Interviewer: The target is preprotein translocase subunit SecD from Pseudomonadota, possibly just one domain of it: MKANELLPDHADSREINGVVVRKGTVGAFLINAKVWLDSSSDSTQHQQAERDMVESLPALRALGFLDVFAARDPALQKLIDSV

The starting antibody Fv, with its heavy chain (HC) and light chain (LC) each numbered sequentially, is: VH: QVQLQESGAELVRPGASVKLSCKASGYDVEIYKTNWVKQRPGQGLEWIGNIKLADGKTNYNQKFKDKATLTVDKSSNTAYIQLSSPTSEDSAVYYCTRGLISLGYWGQGTTLTVSA VL: DIQLTQSPALMSASPGEKVTMTCSASSSVDDIYWYQQKPRSSPKPWIYLTKNLASGVPARFSGSGSGTSYSLTISSMEAEDAATYYCQQTDGDRYTFGGGTKLELK

Predicted complex (target, then binder):
């Protein structure tokens, strides 16, 4: 399956197993994970990245992303598992 | 930015049940847990337990399981701690604090005094 | 549950001195969080994820450690650093605090 077969170019989201999944969800999660782990981020950036990652977890689960991948960093995996 | 406002100081007699509140304002997500922390005068911080706003699921420190009952009112974004059968040992400042992993947001604390 | 032991319980330092306090866990943990508390005030987030400074924390503070042994260091003591410092751990559900280290200005 190609990306445009999952989400056509004119669509920004799709419902998968009752969950709305938006284009760029995985990419945004990865960017936020890097900010969350980065020792040069301030605490406001850290908290915002945490909130954004947590809000995207239902979509990642609906995609089955977490069935295939786990975080290498134990603190990040703990965050994921606590939701 | 989340702000936590705790209820005012309480003076109660031993055995008179008391309920303290913690209202959040500002942006918050329903999956955050509200933690309650006890601090007796001149002593350290003790974690009592937490409750998840979204579903009311609780975790308790075993020391406080028969003392404290945690509840939430999701519609008002308010968490509560009820202390059963208070004694002088329960005289303390009670903090509410919110987060998922780190405890980033703290209320101002509520002083509870239990006097004979 | 994991127990956290802070040492020393009480210490003092003169301005300019290096300060190091420790937090030991009863079993291995992934990360430690530190809080500063002054009298009649709520604890303030100070260090998160072992070594990251919270907003507004002076660069003279640092955190380090792994496994069961963690520390908070002040490279050069200042008067405003007099406070009680608490370490904390969590598995995401349950939380544990250390007993605190009270740091006084000498």
């Amino acid at each position: 399956m190609k990306a445009n077969e999952l989400l056509p170019d004119h669509a920004d989201s799709r419902e998968i197993n009752g969950v709305v999944v938006r284009k760029g969800t995985v990419g945004a999660f990865l960017i936020n994970a890097k900010v969350w782990l980065d020792s040069s981020s301030d605490s406001t950036q850290h908290q915002q990245a945490e909130r954004d990652m947590v809000e995207s977890l239902p979509a990642l689960r609906a995609l089955g992303f977490l069935d295939v991948f786990a975080a290498r960093d134990p603190a990040l995996q703990k965050l994921i598992d606590s939701v | 930015q989340v702000q936590l406002q705790e209820s005012g100081a309480e003076l109660v007699r031993p055995g008179a049940s008391v309920k303290l509140s913690c209202k959040a304002s500002g942006y918050d997500v329903e999956i955050y847990k509200t933690n309650w922390v006890k601090q007796r005068p001149g002593q350290g911080l003790e974690w009592i337990g937490n409750i998840k706003l979204a579903d009311g699921k609780t975790n308790y420190n075993q020391k406080f399981k028969d003392k404290a009952t945690l509840t939430v009112d999701k519609s008002s974004n308010t968490a509560y701690i009820q202390l059963s059968s208070p004694t002088s040992e329960d005289s303390a400042v009670y903090y509410c604090t919110r987060g998922l992993i780190s405890l980033g947001y703290w209320g101002q604390g509520t002083t509870l005094t239990v006097s004979a | 549950d994991i127990q956290l032991t802070q040492s020393p319980a009480l210490m003092s330092a003169s301005p300019g001195e290096k300060v190091t306090m420790t937090c030991s866990a009863s079993s291995s943990v992934d990360d430690i969080y530190w809080y500063q508390q002054k009298p009649r005030s709520s604890p303030k987030p100070w260090i998160y994820l072992t070594k990251n400074l919270a907003s507004g924390v002076p660069a003279r503070f640092s955190g380090s450690g792994s496994g069961t042994s963690y520390s908070l260091t002040i490279s050069s003591m200042e008067a405003e650093d007099a406070a009680t410092y608490y370490c904390q751990q969590t598995d995401g559900d349950r939380y544990t605090f250390g007993g605190g280290t009270k740091l006084e200005l000498k």

Designer: Every structure and every verdict on binding here is a prediction, with nothing measured.

Interviewer: The first round is LC Y48D+S55G+G92Y. What do the original residues touch?

Designer: Framework residue LC Y48 lies against target S43 and H46 and hydrogen-bonds to the target S41 backbone. LC S55 makes a backbone hydrogen bond to target S43, while LC G92 grazes target K78 and S82. Predicted affinity decreases sharply, and no reliable pose emerges. Losing the aromatic ring may matter, but the three swaps cannot be separated.

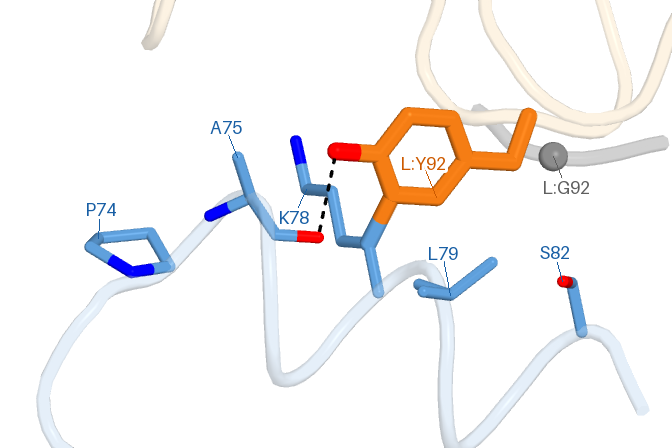
LC G92Y is shown near target K78, L79 and S82, with old side chains gray, new ones orange and target residues blue. In every panel, a dashed line is a polar contact in that particular model; a bond that most other predictions lack is treated as absent in the text.

Interviewer: What about HC Y105Q with LC Y48V+G92D?

Designer: HC Y105, in CDR-H3, hydrogen-bonds to target Q47, and the LC residues sit as before. The modelled interaction gets much weaker, again without a trustworthy pose. Both rounds remove LC Y48 and give LC G92 a side chain, so either could be responsible. The starting design remains the parent.

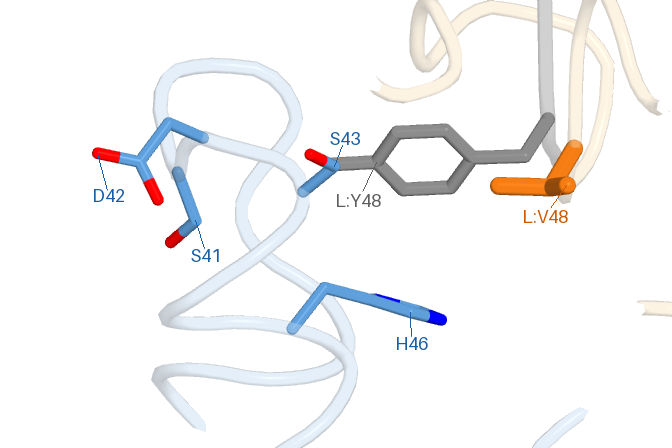
LC Y48V is shown with target S41, S43 and H46.

Interviewer: Next comes HC Y27E+Y105H with LC D30V.

Designer: HC Y27 rests on target R51, and HC Y105 has its bond to target Q47. LC D30 touches target P74 and forms a salt bridge with target K78. Predicted affinity is essentially unchanged, so the parent stays. HC E27 gains a salt bridge to target R51, LC V30 trades its bridge for packing on target P74 and A75, and HC H105 only brushes target Q47. The gains and losses may cancel.

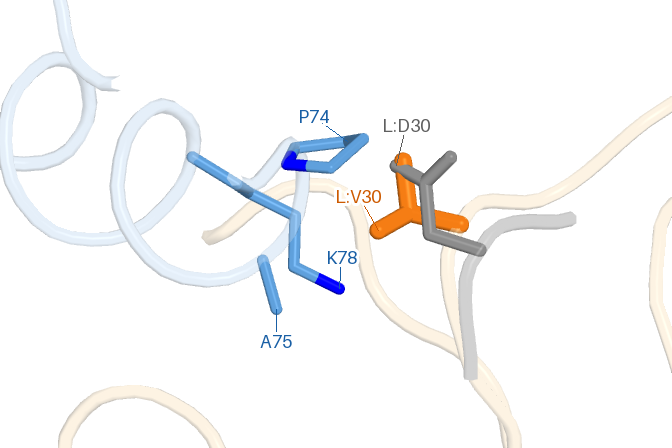
LC D30V appears beside target P74, A75 and K78.

Interviewer: How does LC D31L+S55E+T90V fare?

Designer: LC D31 skims target A75, while LC S55 and T90 make backbone hydrogen bonds to target S43 and K78, respectively. The variant badly underperforms in silico, and its placement is too uncertain to read contacts from. Removing an acid near target K78 could hurt, though that is only a guess.

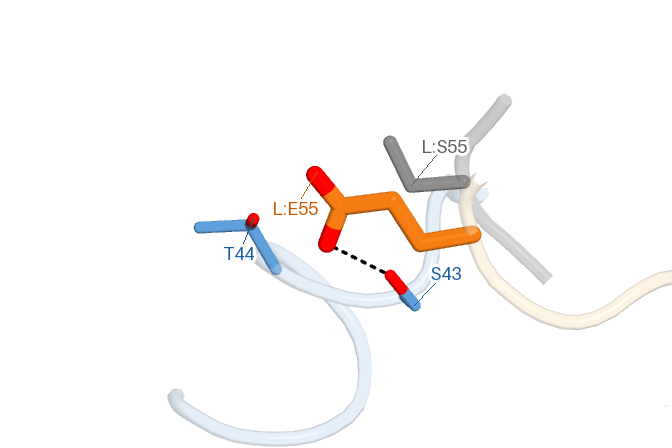
LC S55E is drawn with target S43 and T44.

Interviewer: And LC D31E alone?

Designer: That CDR-L1 aspartate has only its faint contact with target A75. With glutamate, predicted affinity increases, and this becomes the parent. LC E31 packs against target A75 and forms a salt bridge with target K78, probably because the extra methylene brings the charge within reach. Elsewhere, LC K51 meets target S39, and HC Y105 loses its bond to target Q47.

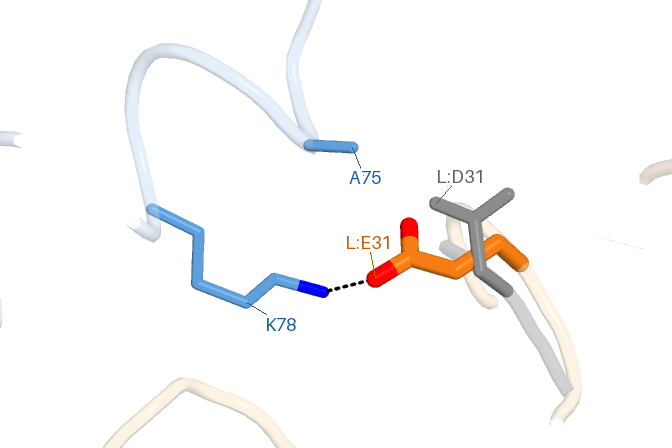
LC D31E is shown with target A75 and K78.

Interviewer: What happens with LC N52Y?

Designer: LC N52, in CDR-L2, sits against target S39 in a loop. The modelled interaction gets weaker. The tyrosine touches target D38 and S39 and hydrogen-bonds to the target L37 backbone, while LC E31 comes away from target A75. The larger ring may shift the binder, but the contacts do not clearly explain the loss.

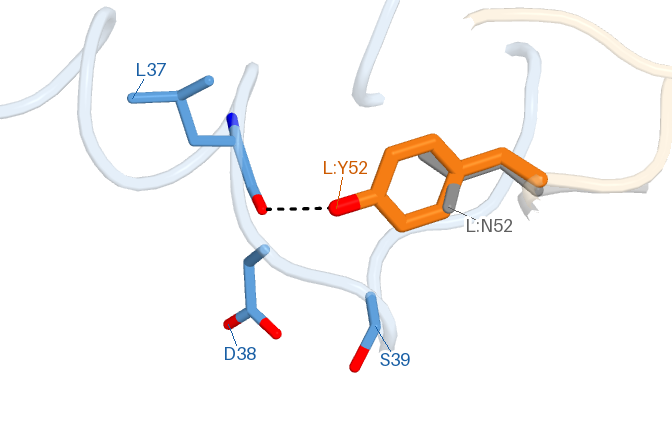
LC N52Y appears beside target L37, D38 and S39.

Interviewer: Then there is LC Y48W.

Designer: The parent's tyrosine spans target S43 and H46. Tryptophan underperforms it in silico, keeping only target H46, and LC K51 leaves target S39. New hydrogen bonds from HC Y32 to target E50 and HC Y105 to target Q47 do not compensate. I infer that this spot needs a particular shape as well as an aromatic ring.

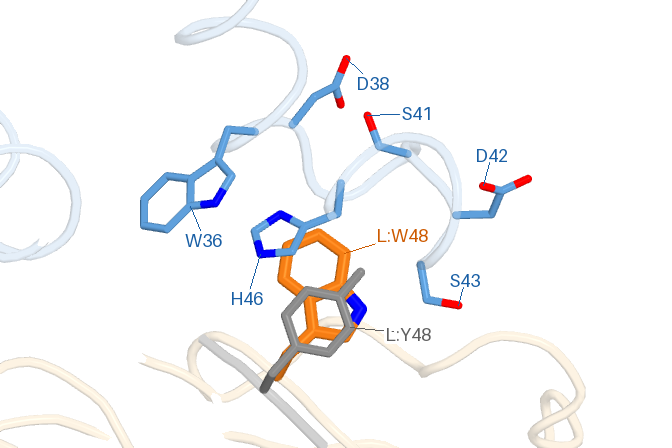
LC Y48W is drawn with target W36, S41, S43 and H46.

Interviewer: What about LC D30G+L49Q+N52Y?

Designer: LC D30 touches target P74 and pairs with target K78, LC L49 lies on target W36 and H46, and LC N52 meets target S39. Predicted affinity decreases steeply, leaving no dependable pose. LC N52Y is already unfavorable alone, and giving up a salt bridge and a hydrophobic contact plausibly adds to the damage.

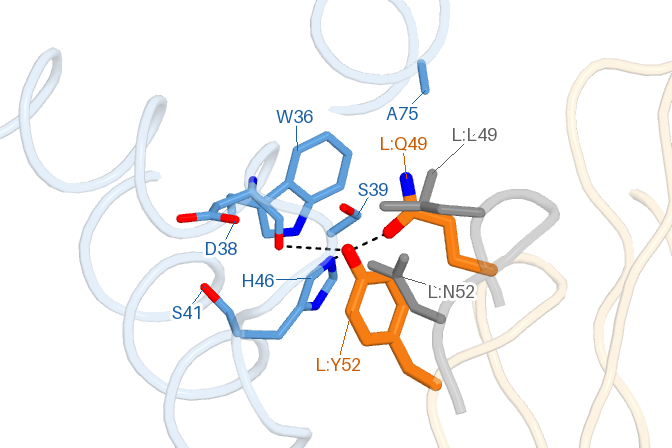
LC N52Y+L49Q is shown with target W36, D38, S39 and H46.

Interviewer: Now HC D28K+I101L with LC L53W.

Designer: HC D28 contacts target R51, HC I101 in CDR-H3 packs against target K78 and L79, and LC L53 grazes target S43. The combination outperforms the parent in silico and replaces it. HC L101 keeps both contacts and adds target W36 and A75. HC K28 has no consistent partner, and LC W53 still only grazes target S43. Leucine's wider reach is the likeliest explanation, although this round does not isolate it.

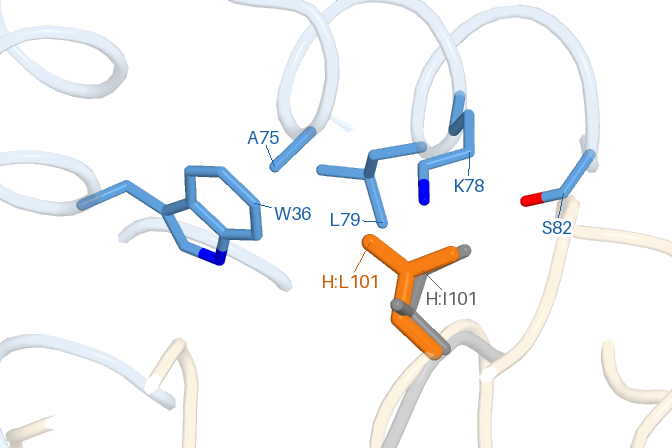
HC I101L appears among target W36, A75, K78 and L79.

Interviewer: How about HC I31L+L101I with LC A54S?

Designer: HC I31, in CDR-H1, rests on target V54, HC L101 has the contacts just described, and LC A54 skims target S43. The modelled interaction gets far weaker. HC I101 loses target W36 and A75, HC L31 finds no stable contact, and LC S54 changes little. Both HC positions lose hydrophobic packing, which may explain the drop.

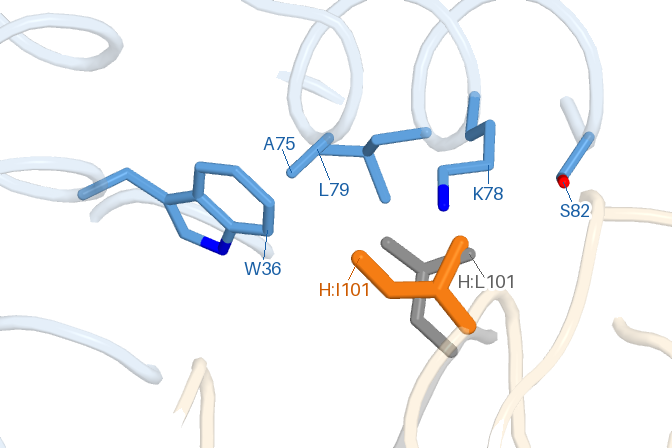
HC L101I is drawn with target W36, A75, K78 and L79.

Interviewer: What does LC Y48T do?

Designer: It replaces the ring lying across target S43 and H46, and predicted affinity decreases. Threonine makes no lasting contact, presumably because it is too short. New contacts from HC Y27 to target E55 and LC K51 to target S39 are not enough. Tyrosine thus beats both a larger and a smaller residue.

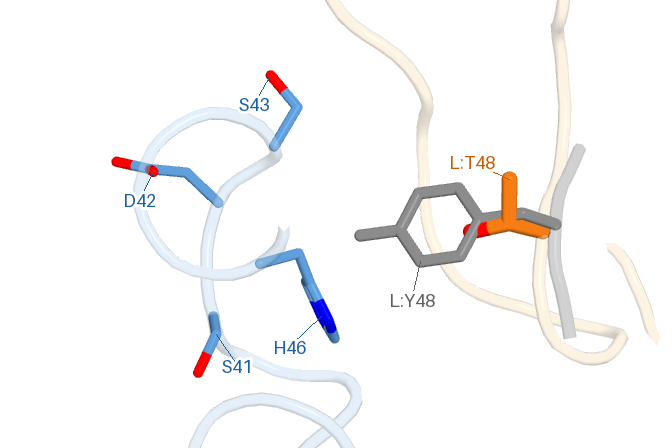
LC Y48T is shown beside target S41, S43 and H46.

Interviewer: Next is HC L101I with LC W53Q+G92L.

Designer: HC L101 covers target W36, A75, K78 and L79. LC W53 barely reaches target S43, and LC G92 brushes target K78 and S82. This underperforms in silico by a wide margin. HC I101 holds only target W36 and K78, LC Q53 stays marginal, and LC L92 has no steady partner. Isoleucine again covers less of the patch, though the LC swaps may share the blame.

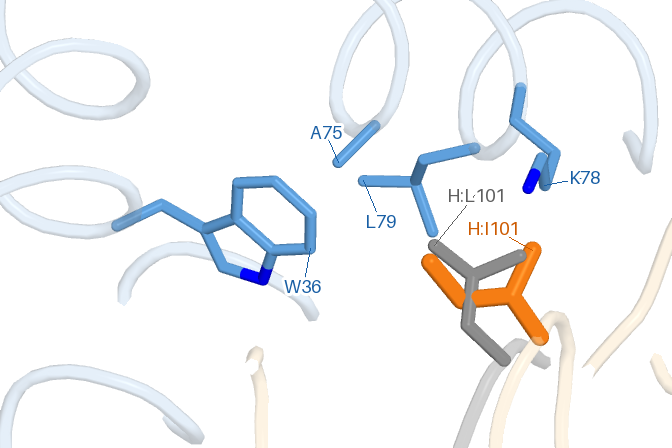
HC L101I appears with target W36, A75, K78 and L79.

Interviewer: And HC K33H with LC S55Y+D91Y?

Designer: HC K33 lightly touches target S82, LC S55 has its backbone bond to target S43, and LC D91 grazes target K78. There is a large decrease in predicted affinity. Yet HC H33 and LC Y55 keep those contacts, and HC I31 gains target V83. LC Y91 loses touch with the target. Removing an acid near target K78 may contribute, but the contacts do not account for so big a fall.

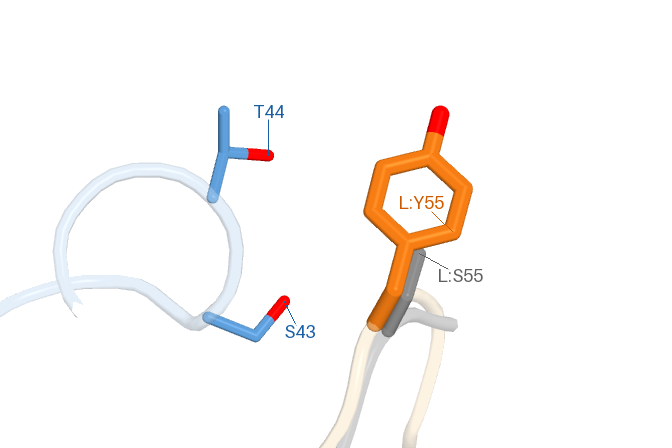
LC S55Y is drawn beside target S43 and T44.

Interviewer: What about HC K28R?

Designer: The CDR-H1 lysine has no consistent target contact in the parent. The modelled interaction stays about the same, and lysine is kept. Arginine finds no partner either, so exchanging one positive side chain for another seems to matter little here.

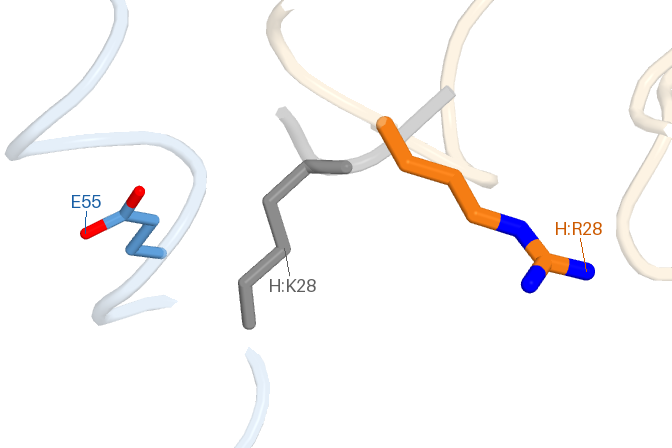
HC K28R is shown near target E55.

Interviewer: How does HC L101M compare?

Designer: Leucine sits against target W36, A75, K78 and L79. With methionine, the modelled interaction gets weaker. It keeps the others but misses target A75. This single swap suggests that leucine's branched tip fits the patch better than a flexible, unbranched chain.

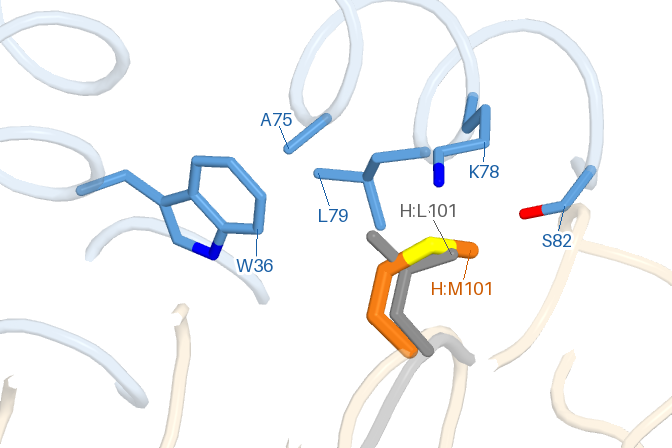
HC L101M appears among target W36, A75, K78 and L79.

Interviewer: Then HC I31L+T34I+G104D.

Designer: HC I31 packs on target V54, while HC T34 and G104 have no regular target contacts. Predicted affinity increases, making this the new parent. HC L31 now spans target V54, E55 and P58, and HC L100 adds target S82. HC I34 stays off the target, and HC D104 lies near target E50, a potentially repulsive pairing. Broader packing may outweigh that. However, HC I31L made no stable contact in its earlier combination, so its effect seems to depend on the accompanying residues.

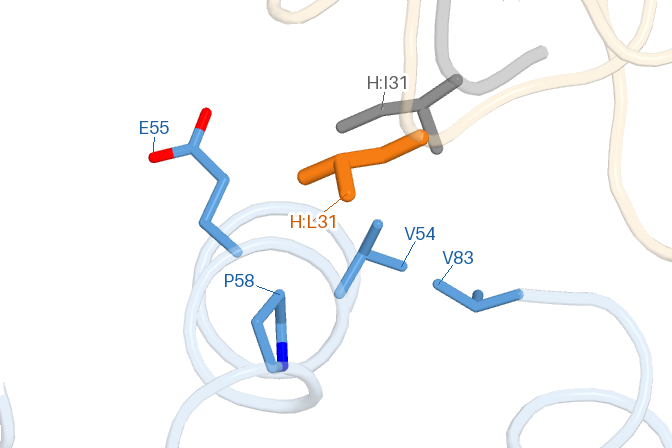
HC I31L is drawn with target V54, E55 and P58.

Interviewer: And LC L49I?

Designer: This CDR-L2 leucine lies against target W36. Isoleucine underperforms in silico, so the parent stays. It still touches target W36, leaving the loss unexplained by contacts, though branching closer to the backbone could worsen the fit.

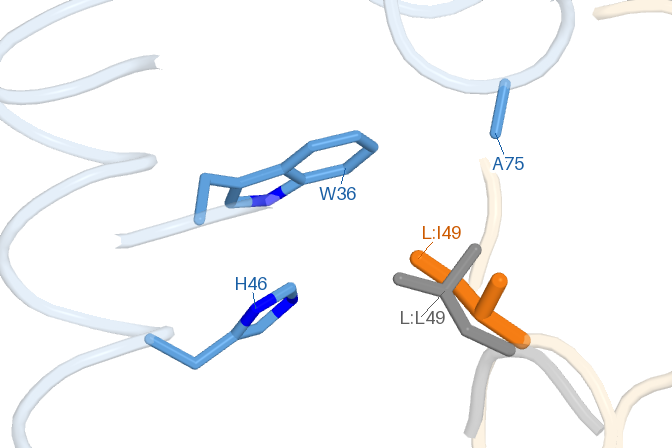
LC L49I is shown with target W36, H46 and A75.

Interviewer: Which design comes out best overall?

Designer: The one carrying HC D28K+I31L+T34I+I101L+G104D and LC D31E+L53W. It far outperforms the start in silico, with moderate confidence in the predicted interface. Its sequence is: VH: QVQLQESGAELVRPGASVKLSCKASGYKVELYKINWVKQRPGQGLEWIGNIKLADGKTNYNQKFKDKATLTVDKSSNTAYIQLSSPTSEDSAVYYCTRGLLSLDYWGQGTTLTVSA VL: DIQLTQSPALMSASPGEKVTMTCSASSSVDEIYWYQQKPRSSPKPWIYLTKNWASGVPARFSGSGSGTSYSLTISSMEAEDAATYYCQQTDGDRYTFGGGTKLELK

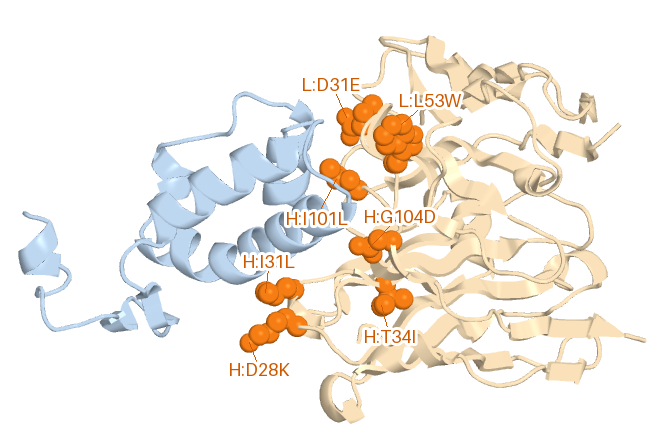
The whole final complex shows the target in pale blue, the binder in pale orange and the side chains that differ from the start as orange spheres.

Interviewer: So what does this target want from a binder?

Designer: The predictions favor hydrophobic side chains of the right shape against its helices. That means leucine at HC 101 for target W36, A75, K78 and L79, at HC 100 for target V54, L79, S82 and V83, and at LC 49 for target W36. In the final combination, leucine at HC 31 also covers target V54, E55 and P58.

They also favor acids around target K78, with LC E31 long enough to join LC D30 in pairing with it. Tyrosine at LC 48 suits target S43 and H46, and the compact LC N52 suits target S39. LC S55 and T90 supply backbone hydrogen bonds to target S43 and K78.

They disfavor tryptophan or threonine at LC 48, tyrosine at LC 52, isoleucine at LC 49 and methionine at HC 101. With less certainty, since these swaps only appear in combinations, they also argue against isoleucine at HC 101 and against replacing LC S55 or G92.